The target, a tetratricopeptide repeat protein from Gammaproteobacteria: MLNLDDELYEKISEMSDLGNSFMDDGEYPRALKIFEEALDLLPAPRNTWEAYTWLKAGIADALFSVKDYERATEELYDAMNGPDGASNPFILLRLGQSLYERGKSEGIDFLFKAYMLEGEEIFSEEDGKYLALVKDRLATNQSQLH

The starting design, a 67-residue minibinder: MEEMRELLLPFIRVLGRKHPRAGRDFERRARAADDEELPRVIREFQEFRPRHYGGFSRRFRRRFLRR

Here is the predicted structure of the unmutated complex.
């Protein structure tokens, strides 16, 4: 099992906290920049670290927030190649949203996967249309009961 | 419900990598559950899963889990 050096881990954690503060304040380009800088600190191969997954997800969240859905999609597929990324509900949520906003119907499949992992709670801060898409699919599945 | 079962099983297997007993239990229950029981298995999986996932997730814990 590979572990980051403690000093490096602390630095990346501090930068991630700063990036999250920028996200909370709506300063998305600044959040994006600090997440990218933190990602650059990871030793190669970068996609073997747990931090890779979370930093890519943060980058994608910032891109999603400025409605750059094409770049958000690219970063989220990268995040899925990191440790535990393919089963991360937030990554699945943002990927589903970004694909849907690009007119890609497979986005709904990812939204449904996020719902299967976390239920309605993960949608609580999101535009209501995404949960509605999931609930429409649930209603279709329930109509096929019995 | 068969679609929901098929979507759930891979995530249960991921859980089982770190929690083998829970993974085996959820897999058995998910495979055996009928249409009335499966929603309960899903809900229990959802409730079990977030507490046992993500070591470097403090950043996203601010949005979902606060301590």
């Amino acid at each position: 099992m590979l572990n980051l050096d403690d000093e490096l881990y602390e630095k990346i954690s501090e930068m991630s906290d700063l990036g999250n503060s920028f996200m909370d304040d709506g300063e998305y380009p600044r959040a994006l920049k600090i997440f990218e800088e933190a990602l650059d600190l990871l030793p190669a191969p970068r996609n073997t670290w747990e931090a890779y997954t979370w930093l890519k997800a943060g980058i994608a969240d910032a891109l999603f927030s400025v409605k750059d859905y094409e770049r958000a999609t690219e970063e989220l597929y990268d995040a899925m190649n990191g440790p535990d990324g393919a089963s991360n509900p937030f990554i699945l949520l943002r990927l589903g949203q970004s694909l849907y906003e690009r007119g890609k119907s497979e986005g709904i499949d990812f939204l449904f996967k996020a719902y299967m992992l976390e239920g309605e709670e993960i949608f609580s801060e999101e535009d209501g249309k995404y949960l509605a898409l999931v609930k429409d699919r649930l209603a279709t599945n329930q109509s096929q009961l019995h | 419900m068969e679609e929901m079962r098929e979507l759930l099983l891979p995530f249960i297997r991921v859980l089982g990598r770190k929690h083998p007993r829970a993974g085996r239990d959820f897999e058995r229950r998910a495979r055996a559950a009928d249409d009335e029981e499966l929603p309960r298995v899903i809900r229990e999986f959802q409730e079990f899963r977030p507490r046992h996932y993500g070591g470097f997730s403090r950043r996203f814990r601010r949005r979902f889990l606060r301590r």

The site centred on a helical stretch of the target, from Phe112 to Glu118. Met4, Leu7, Leu8 and Phe11 of binder helix 1, with Ile42 and Phe45 of helix 3, covered target Phe112, Lys113, Met116 and Leu117. Binder Gln46 hydrogen-bonded to the target backbone there, while an arginine-rich C-terminal loop reached target Trp54 and Asp24. Binding was never measured; every structure and outcome here is a computed prediction. Each candidate was compared with the baseline, the best design up to that point.

Arg62Lys, in the C-terminal loop, left computed binding about where it was. The arginine had formed a salt bridge with target Asp24, whereas the lysine, in a shifted pose, made a backbone hydrogen bond to target Trp54. Keeping the charge did not keep the pairing, and the mutation was not retained.

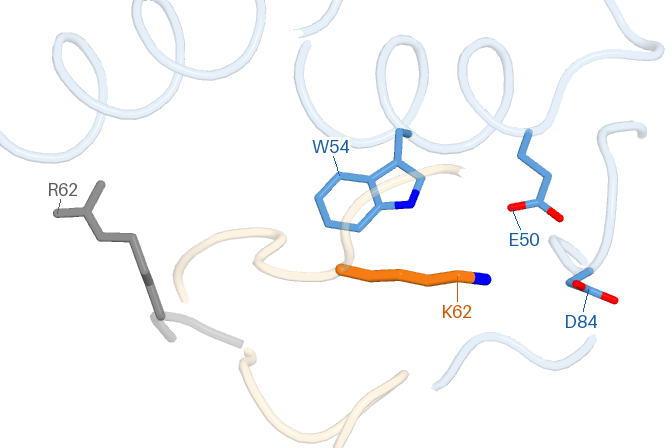
Arg62Lys with target Glu50, Trp54 and Asp84, the old binder overlaid on the new pose; the old side chain is gray, the new one orange and target residues blue. Dashes in these pictures mark polar contacts in a single prediction; the text follows the consensus of the predictions, so the two can differ.

Arg62Thr also came out level in the prediction and was set aside. The bridge to target Asp24 disappeared and threonine found no stable partner, but the binder moved and its Phe64 met target Tyr9 and Ile12. The bridge appeared to be dispensable or easily compensated.

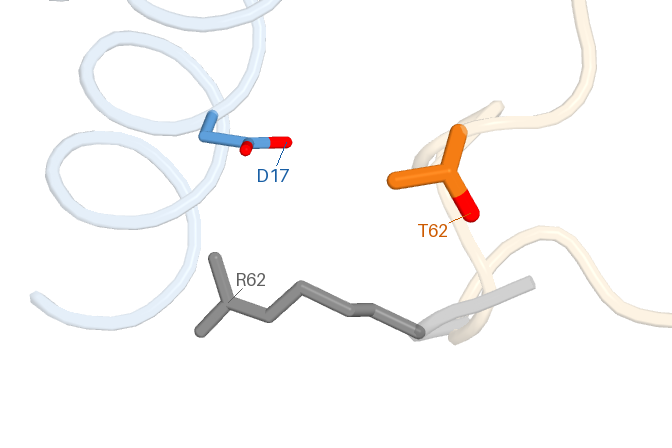
Arg62Thr with target Asp17, the old binder overlaid on the new pose.

At the next loop position, Arg63Asn had a neutral predicted effect. The arginine had held no lasting contact, and the asparagine only grazed target Ser16, Asp17 and Asn20. The pose changed, and binder Arg49 lost its hydrogen bond to the backbone of target Ser87 at no apparent cost. The baseline stood.

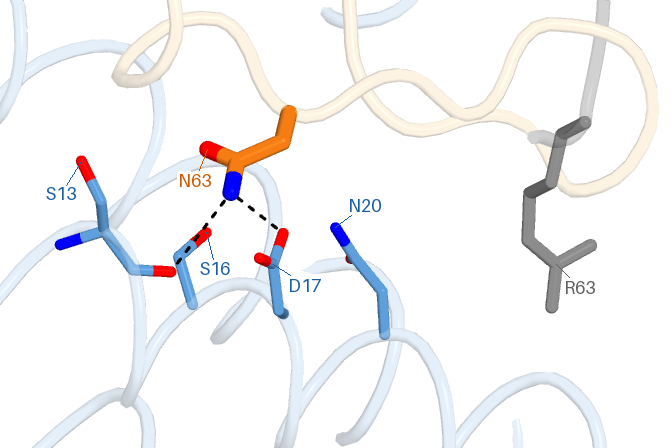
Arg63Asn with target Ser13, Ser16, Asp17 and Asn20, the old binder superposed on the new pose.

Val14Leu, in helix 1, made no appreciable difference to computed binding and was dropped. Valine had rested against target Ser87, which leucine hardly reached once the binder repositioned. A small polar serine probably offered little surface for a larger hydrophobic side chain.

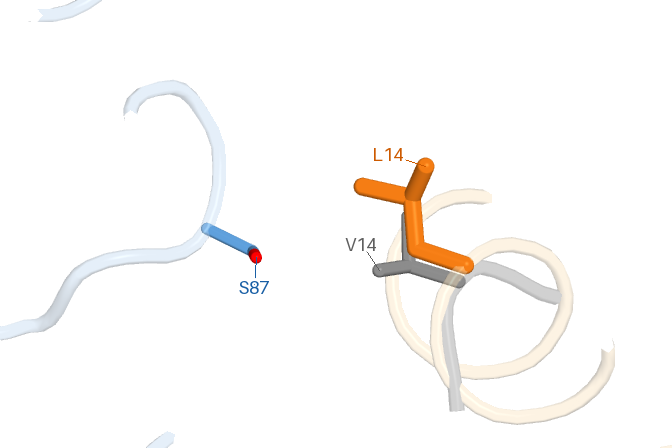
Val14Leu with target Ser87.

With Tyr53Asn, in helix 3, predicted binding held steady. Tyrosine had lain against target Asp84 and hydrogen-bonded to target Ser87, and asparagine did neither. In the altered pose binder Arg49 also released that serine, while binder Phe64 gained contacts with target Tyr9 and Ile12, possibly offsetting the losses. The starting design remained the baseline.

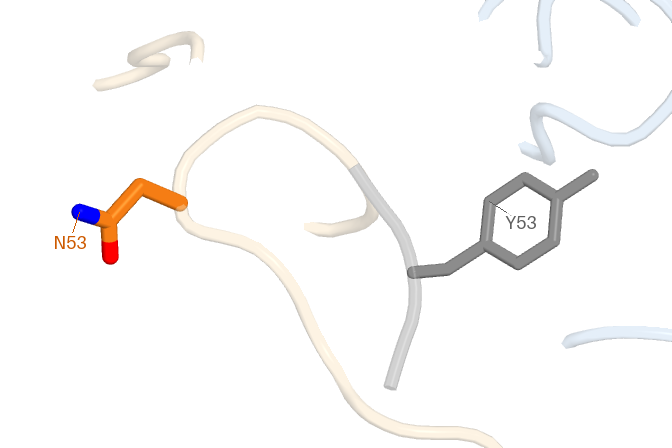
Tyr53Asn, the old binder overlaid on the new pose, with no target residue near enough to draw.

Pro50Leu, in helix 3, came out far ahead in the prediction and became the baseline. Proline had made no consistent contact, and leucine only brushed target Glu118, too little to explain the gain. The pose shifted, however: binder Arg58 and Arg59 formed salt bridges with target Glu126 and Asp24, and binder Leu65 settled on target Glu50, while binder Arg49 lost its bonds to target Ser87 and Glu118. Proline lacks the amide hydrogen that a helix uses, so replacing it may have regularized helix 3 and redirected the loop beyond.

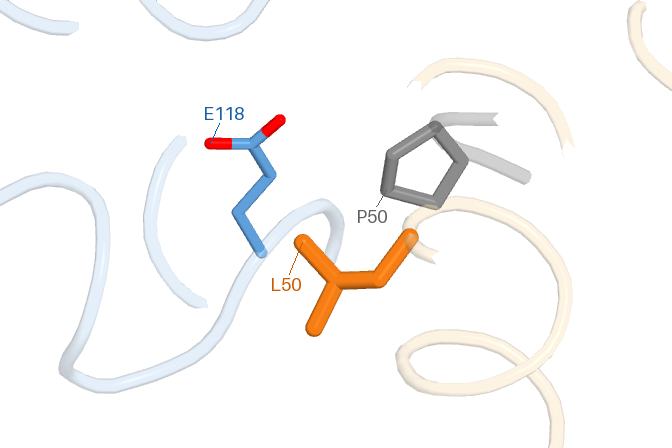
Pro50Leu with target Glu118.

On the Leu50 baseline, Arg67His was predicted to change little and was not kept. The terminal arginine had touched target Asn3. Histidine hydrogen-bonded to that residue, contacted target Met1 and paired backbone to backbone with target Glu50, while binder Met4 left target Leu138. Added contacts at a presumably mobile chain end may have been worth little.

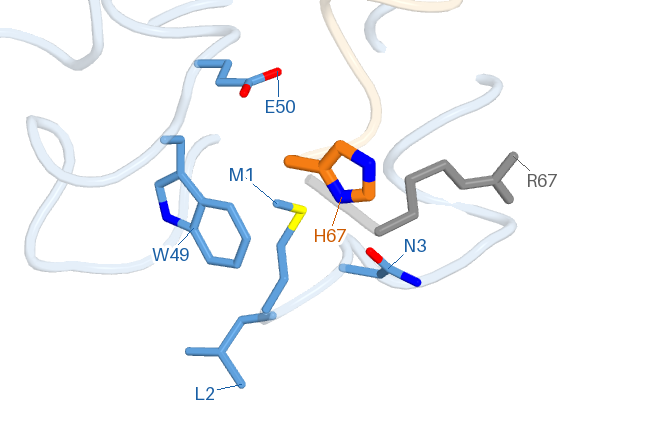
Arg67His with target Met1, Leu2, Asn3, Trp49 and Glu50, the old binder superposed on the new pose.

For the loop mutation Arg59Asp, computed binding went down. Arginine had lain along target Met23 and paired with target Asp24, but aspartate engaged neither. Salt bridges from binder Lys18 to target Asp84 and from binder Arg58 to target Glu126 also broke, although binder Arg49 regained target Glu118. A negative charge plausibly suited this acidic surface poorly, and Arg59 stayed.

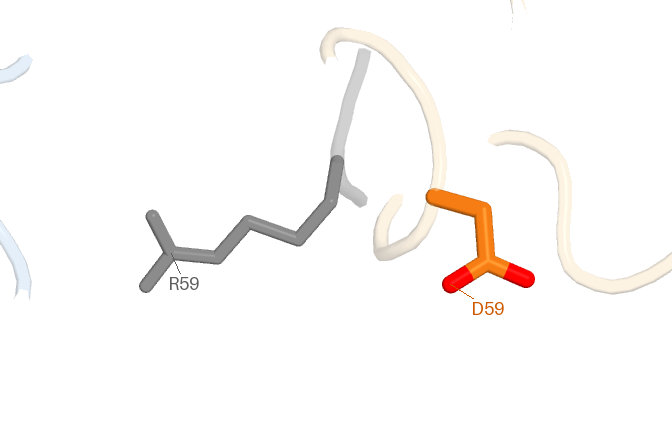
Arg59Asp, the old binder overlaid on the new pose, with no target residue within drawing range.

Phe60Trp, also in the loop, tied with the baseline in the prediction and was left out. Phenylalanine had contacted target Ser16, whereas the larger indole reached target Trp54, Ala57, Gly58 and Phe90. Meanwhile binder Gln46 lost its packing against target Met116, and binder Arg58 its bridge to target Glu126, which may have cancelled any benefit.

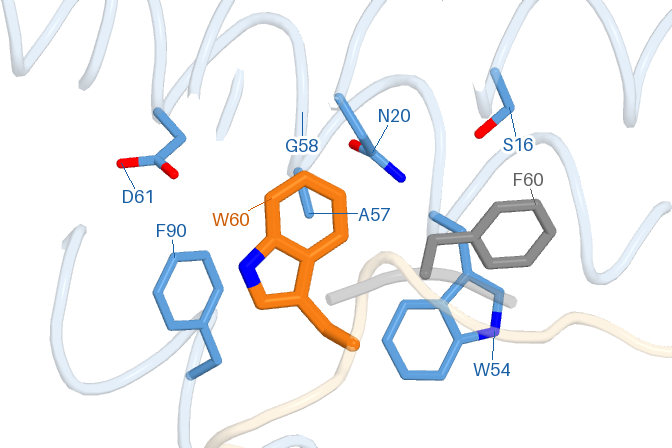
Phe60Trp with target residues including Ser16, Trp54, Ala57, Gly58 and Phe90.

Phe45Thr, in helix 3, had a strongly negative predicted effect and was rejected. The ring had covered target Leu117, and the short, polar threonine kept no hold on the target. Contacts gained between binder Val14 and target Ser87, and between binder Arg17 and target Asp84, did not compensate. Removing the ring likely opened a gap in the hydrophobic centre of the interface.

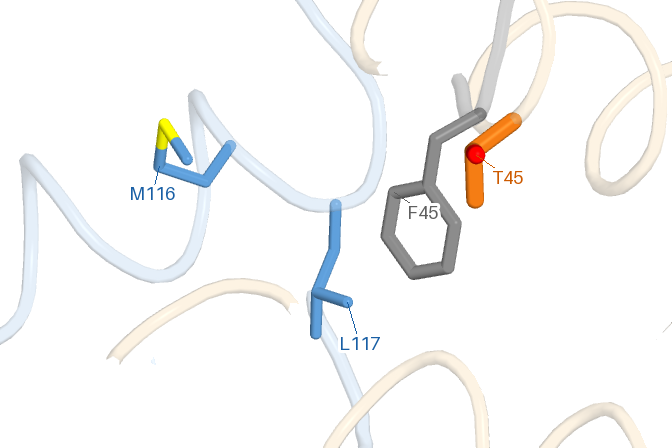
Phe45Thr with target Met116 and Leu117.

Near the end of the loop, Arg66Lys left computed binding essentially unchanged. Both residues made the same backbone hydrogen bond with target Leu4. Lysine added packing against target Asp6 and Tyr9 and a salt bridge to the aspartate, but such pairs often return little when water competes for the charges. Arg66 was retained.

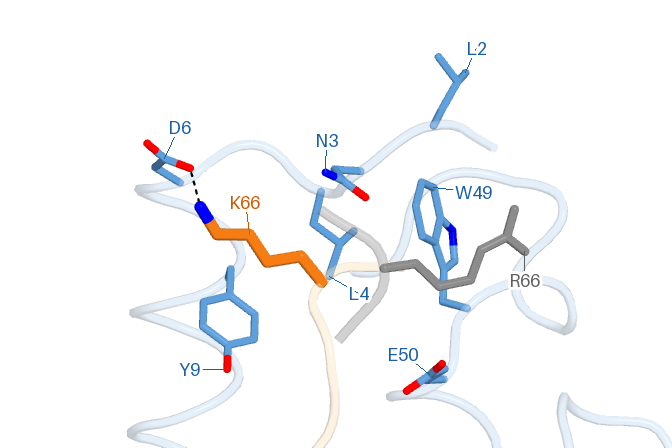
Arg66Lys with target residues including Leu4, Asp6 and Tyr9.

Gln46Glu, in helix 3, was predicted to diminish binding severely and was discarded. Glutamine had hydrogen-bonded to the backbone of target Tyr115 and Met116 and sat against target Met116 and Glu118. The mutant could not be placed reliably, so its contacts were unknown. Glutamate has nearly the same shape, but its side chain cannot donate hydrogen bonds to backbone carbonyls and would put a negative charge beside target Glu118. Either change could account for the drop.

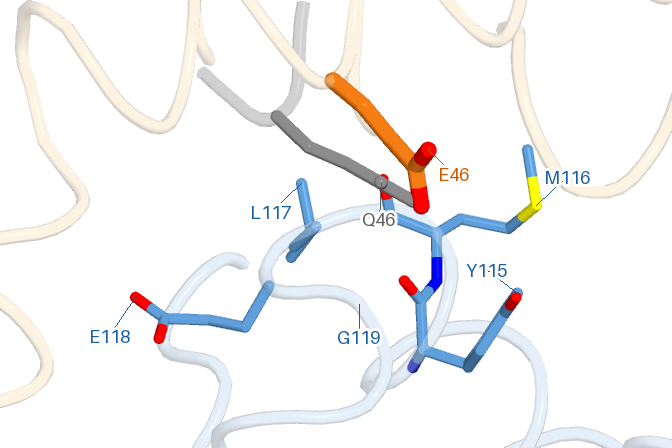
Gln46Glu with target Tyr115, Met116, Leu117, Glu118 and Gly119.

Back in the loop, Arg58Glu came out behind in the prediction and was not carried forward. Arginine had bonded to the backbone of target Ile122, touched target Glu125 and paired with target Glu126. Glutamate kept none of this, and the pose rearranged: binder Arg59, Leu65 and Arg66 lost their previous partners, while binder Arg61 found target Glu125 and binder Leu65 moved to target Trp54. Since the Glu126 bridge had already vanished once without a net penalty, repulsion from the target's glutamates seemed the likelier cause.

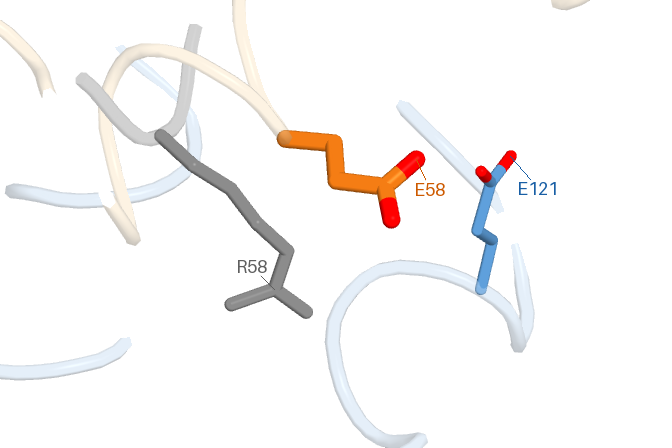
Arg58Glu with target Glu121, the old binder superposed on the new pose.

With Phe11Thr, in helix 1, computed binding went down sharply, so the baseline held. Phenylalanine had nestled among target Ser87, Leu92, Lys113 and Leu117, and the threonine variant gave no trustworthy pose. Threonine was probably too small and polar to fill the space between the leucines and the lysine's aliphatic stem.

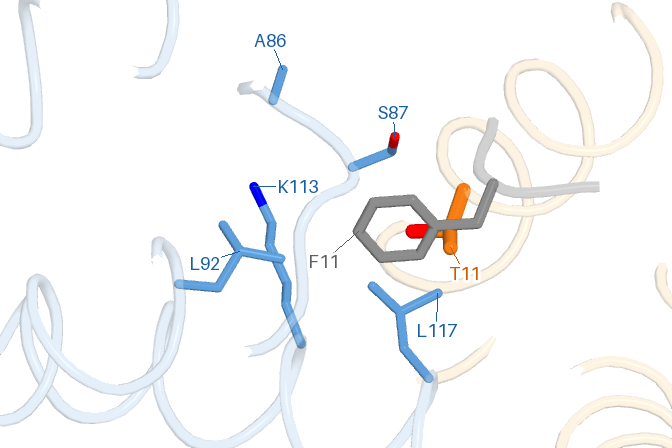
Phe11Thr with target Ala86, Ser87, Leu92, Lys113 and Leu117.

Phe11Met scarcely altered predicted binding. Methionine gave up target Ser87 and Leu92, but kept target Lys113 and Leu117 and added target Met116. Elsewhere, binder Glu3 gained a hydrogen bond to target Asn141 and binder Arg58 released target Glu126. Taken with the threonine result, this suggested that the position needed hydrophobic bulk more than an aromatic ring. Phe11 stayed.

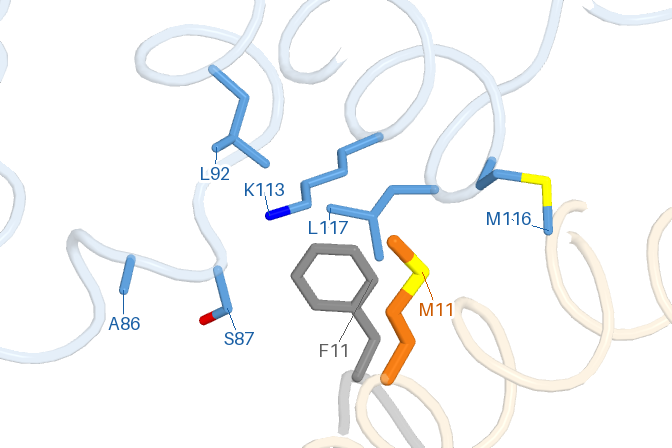
Phe11Met with target Ala86, Ser87, Leu92, Lys113, Met116 and Leu117.

Gly55Ser, in the loop just after helix 3, was predicted to boost binding greatly and joined Leu50 in the baseline. Glycine had had no regular partner, whereas serine hydrogen-bonded to target Glu118 and leaned on target Glu121. Binder Ser57 also came to rest on target Ile122. The gain came even though binder Arg58 and Arg59 lost their salt bridges and binder Gln46 its packing against target Met116. Serine may have both supplied a donor for the target carboxylate and restrained a backbone that glycine had left flexible.

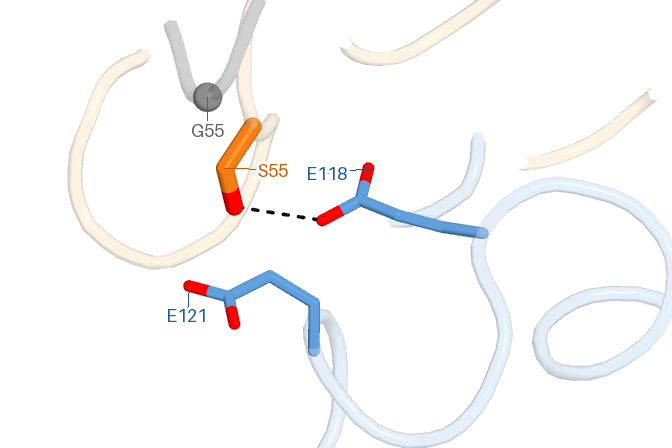
Gly55Ser with target Glu118 and Glu121.

On this baseline, the neighbouring loop mutation Phe56Trp had a negative predicted effect and was dropped. Phenylalanine had fitted against target Trp54, Asn88 and Pro89. Tryptophan kept the latter two and the backbone hydrogen bond to target Glu118, but lost target Trp54, and a new contact from binder Phe60 to target Ala57 did not make up for it. The bulkier ring apparently matched this spot less well.

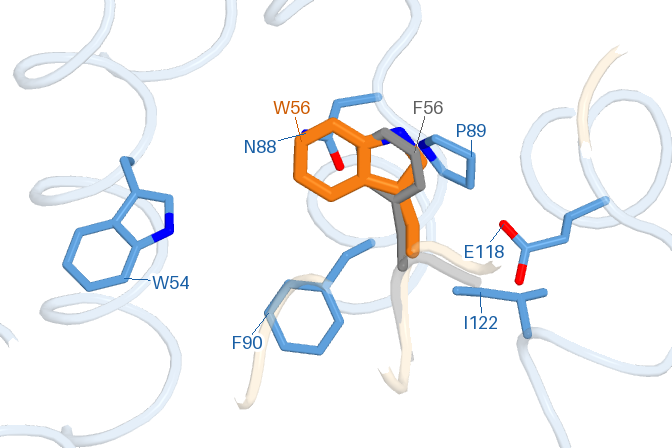
Phe56Trp with target Trp54, Asn88, Pro89, Phe90, Glu118 and Ile122.

Arg58Ala came out about even in the prediction and was not adopted. By now this loop arginine only skimmed target Glu125, against which alanine could pack. Binder Ser55 gained a hydrogen bond to target Glu121, while binder Lys18 and Phe64 lost target Asp84 and Tyr9, respectively. The result fitted the idea that Arg58Glu had suffered mainly from its added negative charge, although the two were tested on different baselines.

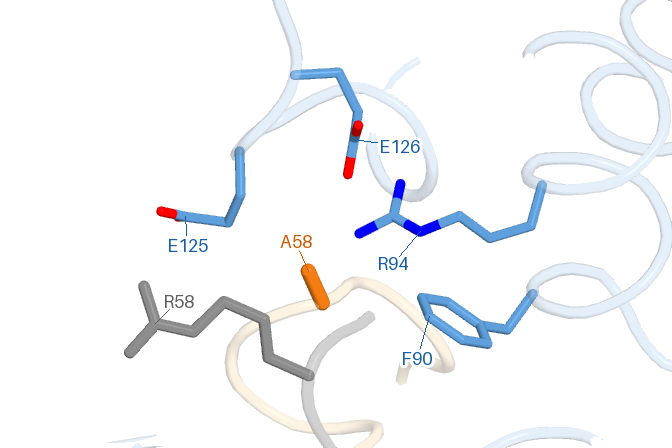
Arg58Ala with target Phe90, Arg94, Glu125 and Glu126.

The best design overall was Pro50Leu + Gly55Ser, which came out far ahead of the start in the prediction and had a confidently modelled interface: MEEMRELLLPFIRVLGRKHPRAGRDFERRARAADDEELPRVIREFQEFRLRHYGSFSRRFRRRFLRR

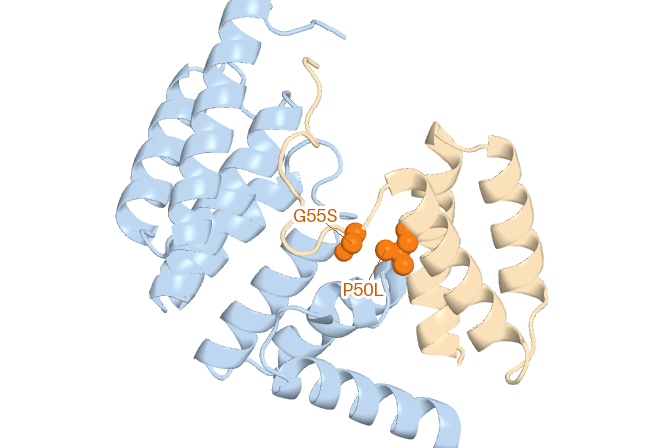
The whole final complex, with the target pale blue, the binder pale orange and the side chains that differ from the start as orange spheres.

The predictions favored a binder that covered target Leu117 and its neighbours with large hydrophobic side chains: phenylalanine or methionine at binder position 11, and phenylalanine at 45. Beside this core they favored glutamine at 46, a neutral hydrogen-bond donor to the backbone of target Tyr115 and Met116. Around target Glu118, they preferred helix-compatible leucine to proline at binder position 50 and small, hydrogen-bonding serine to glycine at 55, followed by phenylalanine at 56 against target Trp54, Asn88 and Pro89.

The changes to avoid, by the same predictions, were threonine at binder position 11 or 45, tryptophan at 56, and negative charge at 46, 58 or 59, all three near acidic target residues. The mutations tried at binder positions 14, 53, 60, 62, 63, 66 and 67 made little computed difference, even when they added contacts.